A glutamine sits at the centre of this largely helical site, where all three binding loops (CDRs) of a nanobody reach it. It belongs to the target, an archaeal pyridoxamine 5'-phosphate oxidase N-terminal domain-containing protein.

Target sequence: MRIPEEIRNILYGNYFGYVCTSDKNDQPHLTPVFFIYDENSQKLFFITNDRSKKVKNLAENPNISITIDIRDPVNPFNNEGVMAQGTATITDKAPIYFLSEETLQLYYDIYQEFKSKYQKVIENKPLGENDVIIQINVEKIVYWKGPHFKSVLFKKDE

Starting nanobody: QVQLQESGGGLEQPGGSLRLSCATSGVISSLGRVGWYRQAPGKQRELVATFFKGGDTLYADFVEGRFTISRDNAKNTVYLQMNGLRPEDTAVYYCHAIRRGSTRFTYESYWGQGTQVTVSS

This is the structural model for those sequences.
């Protein structure tokens, strides 16, 4: 078992998080995204417009974090969440017919996964010519529930 | 390991037709994707048509309805019916398949040797 169950439940059981990027001048940018997490690859994926501030920031500074926050409206001491942090890879921007063979398959599989997981929340989109996939290579996860905190570190070079 | 072998290329006149075949050594319905790419001399290889697991198809814009991809799962064979051929369709046509790796979102790409299609008057 690679990560604690409570972290897995949050990452697999939730549909969006808040991603933070910054430019070379340390200006932060924080916006929501729909995401998928894959424990075996230690990667988190989201789709965003290729001209977004997130993408401009990540081209200058690949450092990134995402927070998934679960609030209990009845008992706030049951609030819990995770923050995942690491470095981002942006898929190459190209007309869909010139994407590498593996990148085209990644786009298709990610869209199918979003449709399967989040169908009521995410509109069906064609494979997007104006979208990129951001892959977060997760290096650290911080978990909290009430006053409890736990950190998980991952190997960077494997 | 997936082996792919193309056949059916050749010389044709503008407006003519060719049917390309790709025999696969694996179970075609278990592949993540199988289809056709082409490469003309001095140009990038480009997608022509592909058939995703689950039945979705994707055609390049330049196909303009002239080509049809199909498959016969029992024979583990993919076809490209090429109608209305034009000189700009002249290229080596490659069968291509994706097998999903054991880790999610990892992929193995397989290529055939290619079959030449030449369209000239």
């Amino acid at each position: 078992m690679r990560i604690p169950e409570e972290i897995r439940n949050i990452l697999y059981g939730n549909y969006f998080g808040y991603v933070c990027t910054s430019d070379k001048n340390d200006q932060p940018h924080l916006t929501p995204v729909f995401f998928i997490y894959d424990e075996n690859s230690q990667k988190l994926f989201f789709i965003t417009n290729d001209r977004s501030k997130k993408v401009k920031n990540l081209a200058e500074n690949p450092n990134i974090s995402i927070t998934i926050d679960i609030r209990d409206p009845v008992n706030p001491f049951n609030n819990e969440g995770v923050m995942a942090q690491g470095t981002a890879t942006i898929t190459d921007k190209a007309p869909i017919y010139f994407l590498s063979e593996e990148t085209l398959q990644l786009y298709y599989d990610i869209y199918q996964e979003f449709k399967s997981k989040y169908q009521k929340v995410i509109e069906n989109k064609p494979l997007g010519e104006n979208d990129v996939i951001i892959q977060i290579n997760v290096e650290k996860i911080v978990y909290w529930k009430g006053p409890h905190f736990k950190s998980v570190l991952f190997k960077k070079d494997e | 390991q997936v082996q792919l072998q193309e056949s059916g290329g050749g010389l044709e006149q503008p407006g003519g037709s060719l049917r390309l075949s790709c025999a696969t050594s694996g179970v075609i319905s278990s592949l993540g994707r199988v289809g056709w790419y082409r490469q003309a001399p001095g140009k990038q290889r480009e997608l022509v048509a592909t058939f995703f697991k689950g039945g979705d198809t994707l055609y390049a814009d330049f196909v303009e309805g002239r080509f049809t991809i199909s498959r016969d799962n029992a024979k583990n064979t993919v076809y490209l019916q090429m109608n209305g051929l034009r000189p700009e369709d002249t290229a080596v046509y490659y069968c291509h398949a994706i097998r999903r790796g054991s880790t999610r979102f990892t992929y193995e790409s397989y290529w055939g040797q290619g079959t030449q299609v030449t369209v000239s008057s």

Every structure here, and every gain, loss or tie, is a computed estimate rather than a measurement. Residues are numbered sequentially along each chain, not by an antibody scheme. Each trial is compared with the reference, the best design up to that point.

Problem: What do p.His96Tyr, p.Tyr107Phe and p.Ser109Lys do together in CDR3?

Solution: Predicted affinity is much lower, and no reliable pose emerges. In the reference, binder His96 rests against target Glu101, and binder Tyr107 hydrogen-bonds to target Asp109. Phenylalanine lacks the hydroxyl for that bond, although any of the substitutions could be responsible.

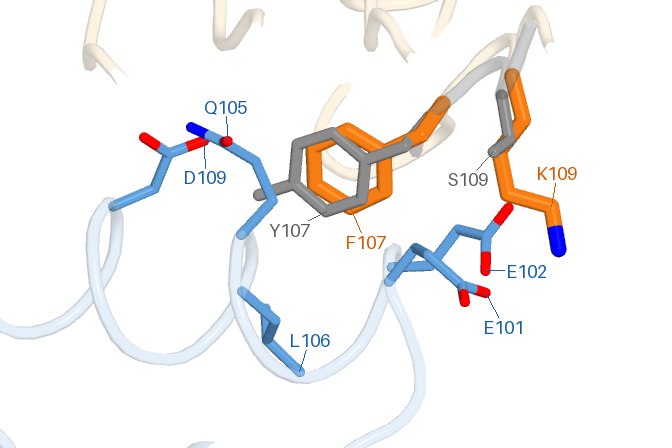
Substitutions p.Tyr107Phe and p.Ser109Lys are overlaid on the reference pose near target Glu101, Glu102 and Asp109, with old side chains gray, new ones orange and target residues blue. In every panel, a dashed line is a polar contact in that particular model; the text goes by what most predictions agree on, which may be fewer bonds.

Problem: How does CDR3 respond to p.Ile98Leu with p.Phe105Tyr?

Solution: The pair is predicted to strengthen binding and becomes the reference. Binder Tyr105 stays against target Phe45, Leu106 and Ile110 and adds a hydrogen bond to target Glu113. Binder Leu98 keeps contact with the central glutamine, target Gln105, but leaves Glu101 and Glu102, and the latter gains a hydrogen bond from binder Ser109. Tyrosine may suit a hydrophobic patch with an acidic rim, but neither substitution is tested alone.

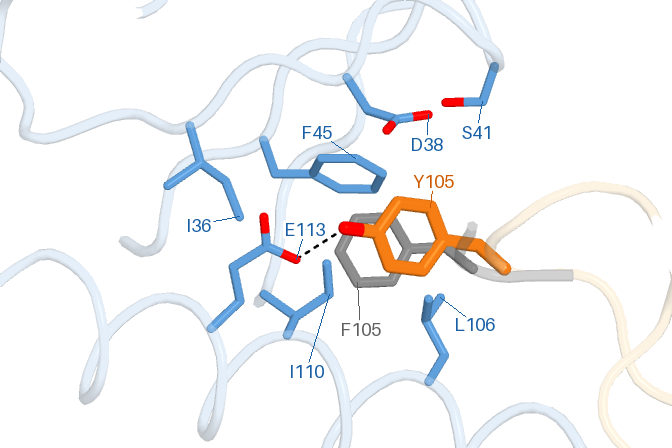
Substitution p.Phe105Tyr is shown among target Phe45, Leu106, Ile110 and Glu113.

Problem: What follows from p.Thr103Ile in CDR3?

Solution: Predicted affinity is essentially unchanged, so the reference stays. Binder Thr103 has no stable partner, whereas isoleucine meets target Ser41, and binder Arg104 settles against target Asp38. This extra packing seems to add little.

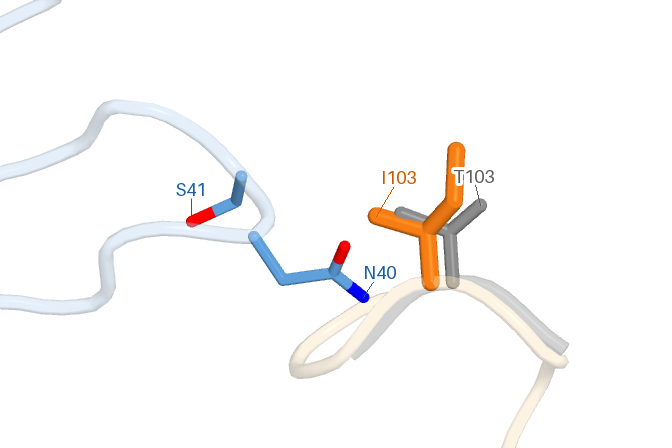
Substitution p.Thr103Ile appears beside target Asn40 and Ser41.

Problem: What does adding a hydroxyl through p.Phe52Tyr do in CDR2?

Solution: It brings a large predicted loss. Binder Phe52 lies against target Gln105 and Tyr108, while the variant cannot be placed with confidence. There may be no room for a polar group at the ring's tip.

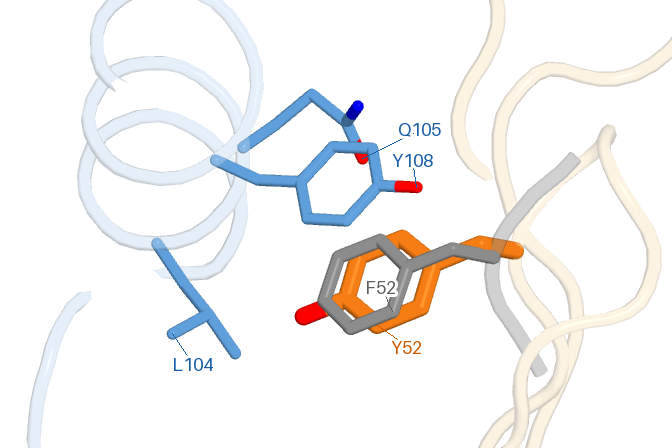
Substitution p.Phe52Tyr is shown with target Leu104, Gln105 and Tyr108.

Problem: How do p.Gly32Arg, p.Gly54Ser and p.Leu98Phe, one in each CDR, fare?

Solution: They come out far behind in the prediction, without a dependable pose. Binder Gly32 and Gly54 only graze target Gln105 and Tyr108, respectively, while binder Leu98 sits against that glutamine. Every replacement is larger, so crowding is plausible, but its source is unresolved.

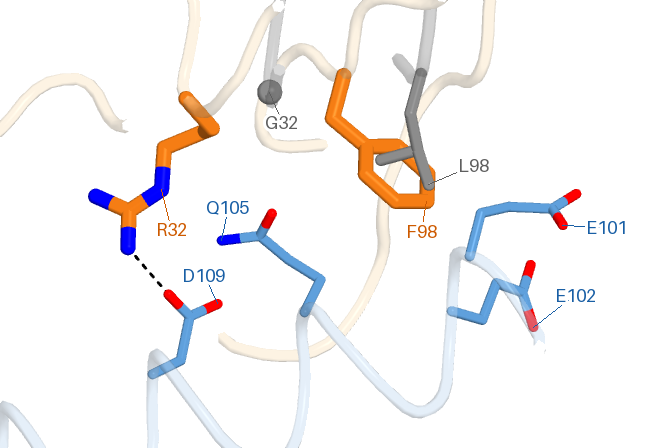
Substitutions p.Leu98Phe and p.Gly32Arg appear with target Glu101, Glu102, Gln105 and Asp109.

Problem: What happens when p.Phe52Val in CDR2 joins p.Arg104Lys in CDR3?

Solution: The pair is predicted to weaken binding greatly. Binder Lys104 preserves arginine's salt bridges to target Asp38 and Glu113. Binder Val52 still reaches target Tyr108 but not Gln105, and the hydrogen bonds from binder Arg33 to target Gln105 and binder Asp56 to target Tyr108 disappear. This points toward the valine without isolating it.

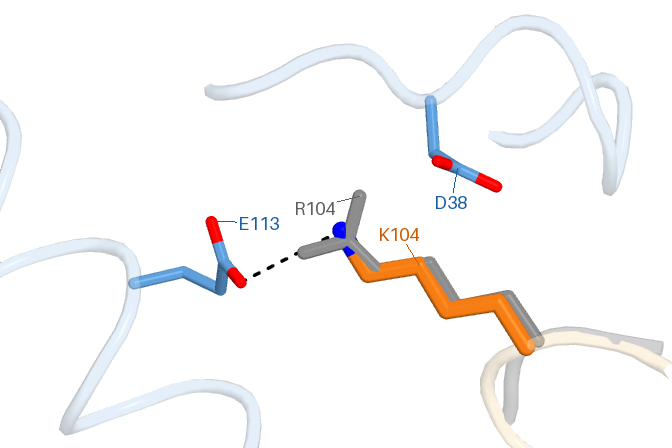
Substitution p.Arg104Lys is drawn with target Asp38 and Glu113.

Problem: How does a positive charge from p.Tyr107Lys affect CDR3?

Solution: Predicted affinity is far lower, and the pose becomes uncertain. Binder Tyr107 lies across target Glu102, Gln105, Leu106 and Asp109, hydrogen-bonding to the last. Lysine complements the acids in charge, but its flexible chain probably cannot replace the broad ring.

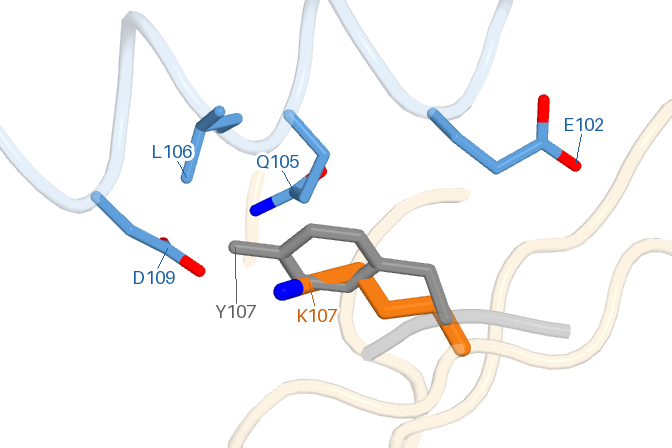
Substitution p.Tyr107Lys is overlaid on the reference pose by target Glu102, Gln105, Leu106 and Asp109.

Problem: What does the polar substitution p.Leu98Asn do in CDR3?

Solution: It is predicted to impair binding severely. Binder Asn98 keeps contact with target Gln105 and even hydrogen-bonds to it. However, binder Phe52 loses that glutamine, binder Arg45 loses its salt bridge to target Glu101, and binder Ser109 its bond to target Glu102. The new bond apparently cannot repay the disruption around it.

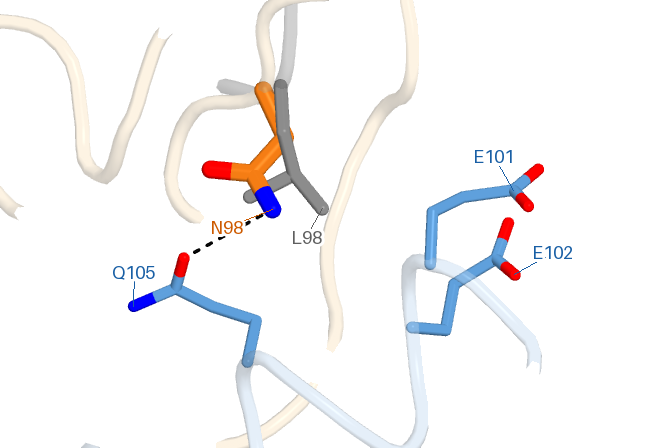
Substitution p.Leu98Asn is shown near target Glu101, Glu102 and Gln105.

Problem: What comes of removing a CDR3 charge with p.Arg104Asn?

Solution: Predicted affinity is higher, and this design becomes the reference. Binder Arg104 forms salt bridges with target Asp38 and Glu113. Asparagine instead nestles against target Asp38 and Asn40, hydrogen-bonding to the former and, through backbone, to the latter. Binder Thr103 also meets target Ser41. A short polar side chain may let the loop fit more closely.

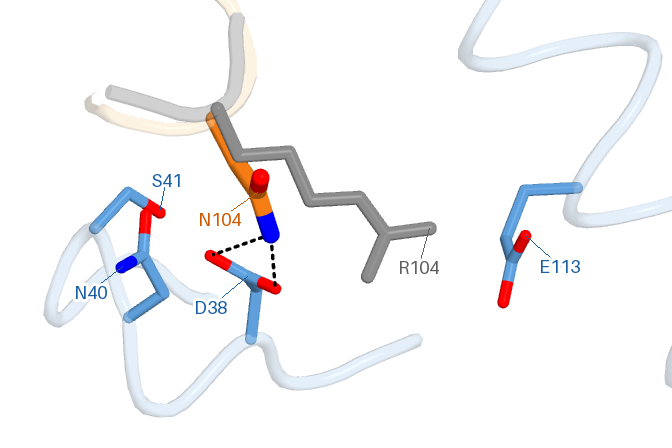
Substitution p.Arg104Asn appears with target Asp38, Asn40, Ser41 and Glu113.

Problem: How does CDR2 respond to p.Asp56Tyr and p.Leu58Ala?

Solution: The result is a large predicted loss, with no trustworthy pose. Binder Asp56 hydrogen-bonds to target Tyr108, and binder Leu58 covers target Ile96 and Leu104. Tyrosine may disturb the bond and alanine may leave a hydrophobic gap, but their effects cannot be separated.

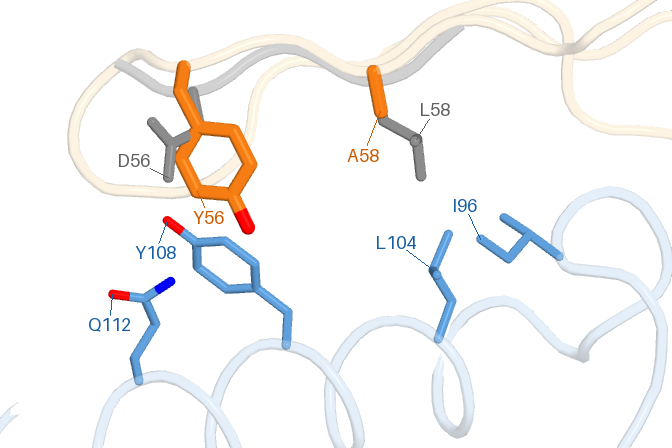
Substitutions p.Asp56Tyr and p.Leu58Ala are overlaid on the reference pose near target Ile96, Leu104 and Tyr108.

Problem: What about p.Asp56Phe in CDR2 with p.Tyr107His and p.Ser109Asn in CDR3?

Solution: The variant falls far behind in the prediction, and its placement is unclear. In the reference, these binder positions hydrogen-bond to target Tyr108, Asp109 and Glu102, respectively. Phenylalanine's side chain cannot form such a bond, and histidine and asparagine may have unsuitable reach.

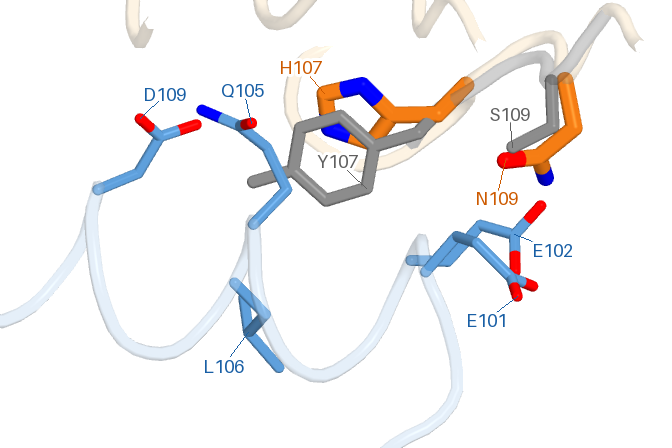
Substitutions p.Tyr107His and p.Ser109Asn are overlaid on the reference pose near target Glu102, Gln105 and Asp109.

Problem: What do p.Arg100Asp and p.Tyr107Ile do in CDR3?

Solution: They are predicted to weaken binding sharply, leaving no convincing pose. Binder Arg100 and Tyr107 converge on target Asp109, through a salt bridge and a hydrogen bond. Aspartate would probably repel that acid, while isoleucine offers neither ring nor hydroxyl.

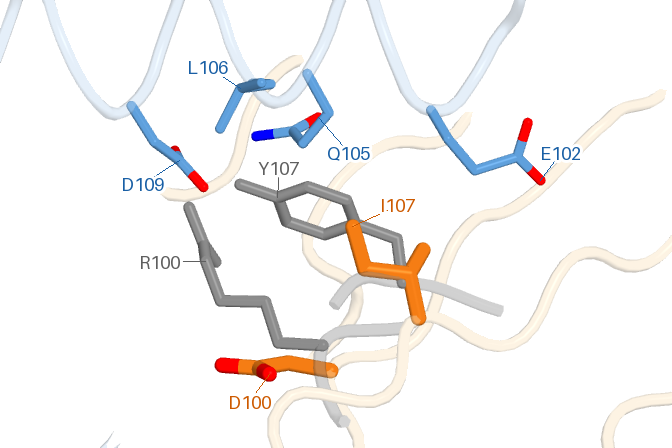
Substitutions p.Tyr107Ile and p.Arg100Asp are overlaid on the reference pose beside target Gln105, Leu106 and Asp109.

Problem: What is the effect of p.Gly54Asp in CDR2?

Solution: It comes out about level in the prediction and is not kept. Binder Gly54 has no lasting contact, while aspartate touches and hydrogen-bonds to target Tyr108. The cost of drawing a charge out of water may offset that bond.

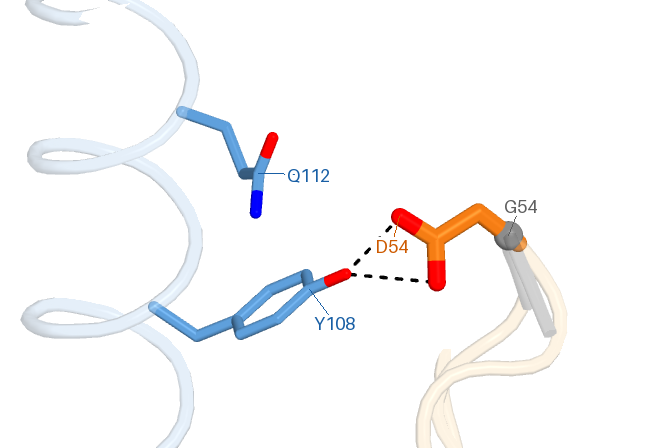
Substitution p.Gly54Asp is drawn beside target Tyr108 and Gln112.

Problem: How does p.Arg99Leu in CDR3 fare?

Solution: Predicted affinity is lower. Neither arginine nor leucine at this binder position engages the target consistently, so the contacts do not explain the result.

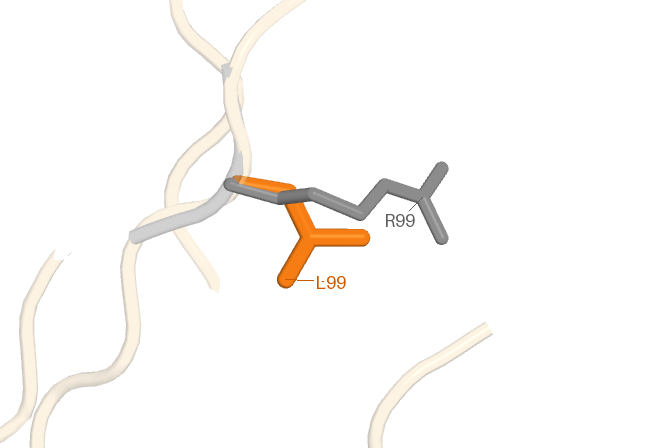
Substitution p.Arg99Leu is shown with no target residue near enough to draw.

Problem: What does p.Phe52Val do in CDR2 on its own?

Solution: It produces a large predicted loss. Binder Phe52 spans target Gln105 and Tyr108, but valine only brushes the tyrosine. Binder Asp56 also loses its hold on target Tyr108, and binder Leu58 leaves target Leu104. The ring therefore seems to support its neighbours' contacts as well as its own.

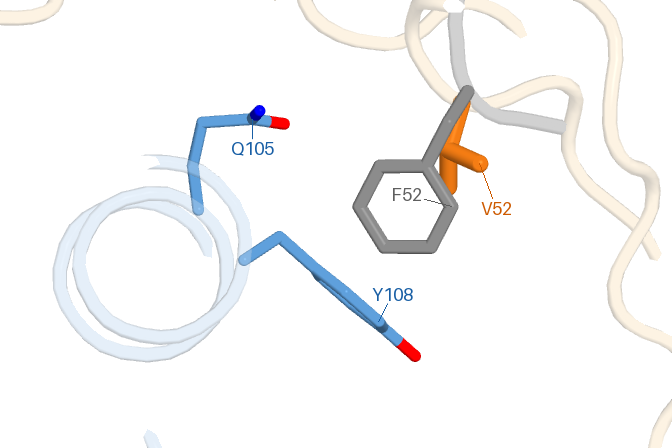
Substitution p.Phe52Val appears with target Gln105 and Tyr108.

Problem: What follows from p.Arg33Ala in CDR1 with p.Asn104Tyr and p.Tyr105Met in CDR3?

Solution: The set is predicted to impair binding greatly, and no reliable pose remains. Binder Arg33 hydrogen-bonds to target Gln105 and the backbone of Glu101, which alanine's side chain cannot do. The other substitutions may disturb the polar fit at target Asp38 and Asn40 and the packing against target Phe45, Leu106 and Ile110. None is isolated here.

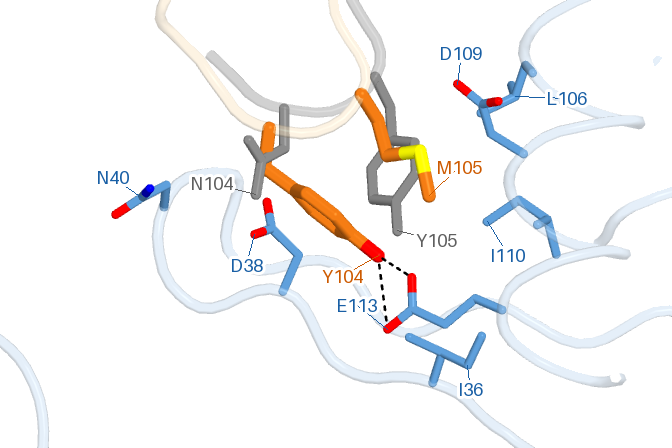
Substitutions p.Tyr105Met and p.Asn104Tyr are shown among target Asp38, Asn40, Leu106 and Ile110.

Problem: How do p.Gly32Ala, p.Gly54Asp and p.Thr103Ile, spread across the CDRs, behave together?

Solution: They come out ahead in the prediction and are carried forward. Binder Asp54 adds a hydrogen bond and packing with target Tyr108. Like the residues they replace, binder Ile103 meets target Ser41 and binder Ala32 skims target Gln105. Binder Arg33 loses its packing against that glutamine but keeps the hydrogen bond. Since p.Gly54Asp and p.Thr103Ile are each neutral alone (the latter in an earlier reference), the benefit may come from the alanine or from the combination.

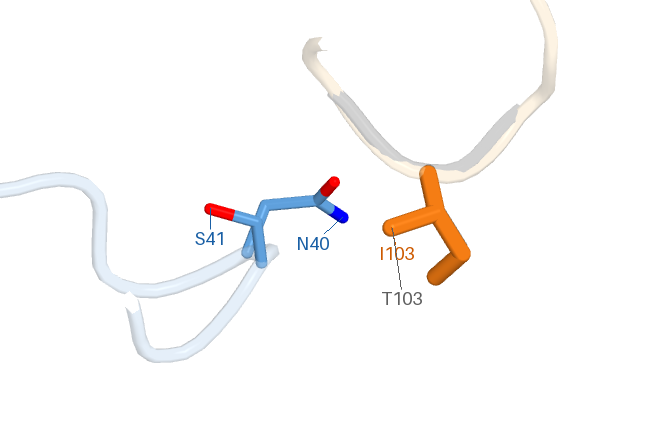
Substitution p.Thr103Ile is drawn next to target Asn40 and Ser41.

This design is the overall best, with a confidently modelled interface and much higher predicted affinity than the start. It carries p.Gly32Ala, p.Gly54Asp, p.Ile98Leu, p.Thr103Ile, p.Arg104Asn and p.Phe105Tyr.

Final nanobody: QVQLQESGGGLEQPGGSLRLSCATSGVISSLARVGWYRQAPGKQRELVATFFKDGDTLYADFVEGRFTISRDNAKNTVYLQMNGLRPEDTAVYYCHALRRGSINYTYESYWGQGTQVTVSS

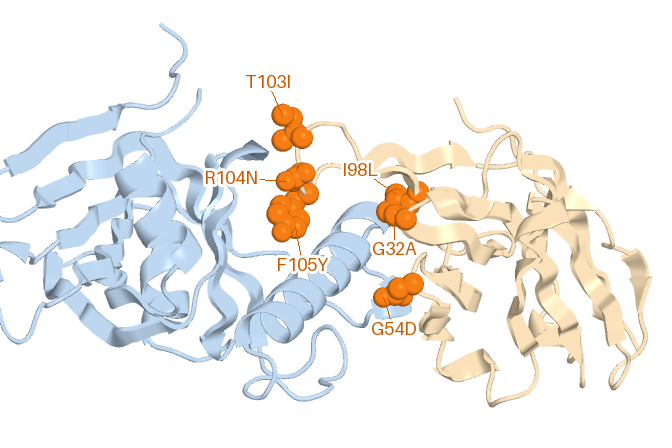
The whole final complex shows the target in pale blue and the binder in pale orange, with side chains that differ from the start as orange spheres.

The predictions favor close packing around target Gln105, supplied by phenylalanine at binder position 52, an aliphatic residue such as leucine at 98 and tyrosine at 107. Single substitutions support each of these choices. They also favor asparagine over arginine at binder position 104, facing target Asp38 and Asn40, and keeping binder Arg99, for reasons the contacts do not reveal.

Less directly, the combined trials favor binder Tyr105 on the hydrophobic patch around target Phe45, binder Arg100 opposite target Asp109, binder Arg33 bonding to target Gln105 and binder Leu58 against target Leu104. Aspartates at binder positions 54 and 56 serve as hydrogen-bond partners for target Tyr108. The framework's contacts with target Tyr97, Phe98 and Glu101 appear in both the starting and final models but are untested.

The predictions argue against shrinking or hydroxylating binder Phe52, making binder position 98 polar, replacing binder Tyr107, or adding bulk at several central positions at once. An added hydrogen bond or a complementary charge is not enough for a predicted gain, especially when it costs the packing around it.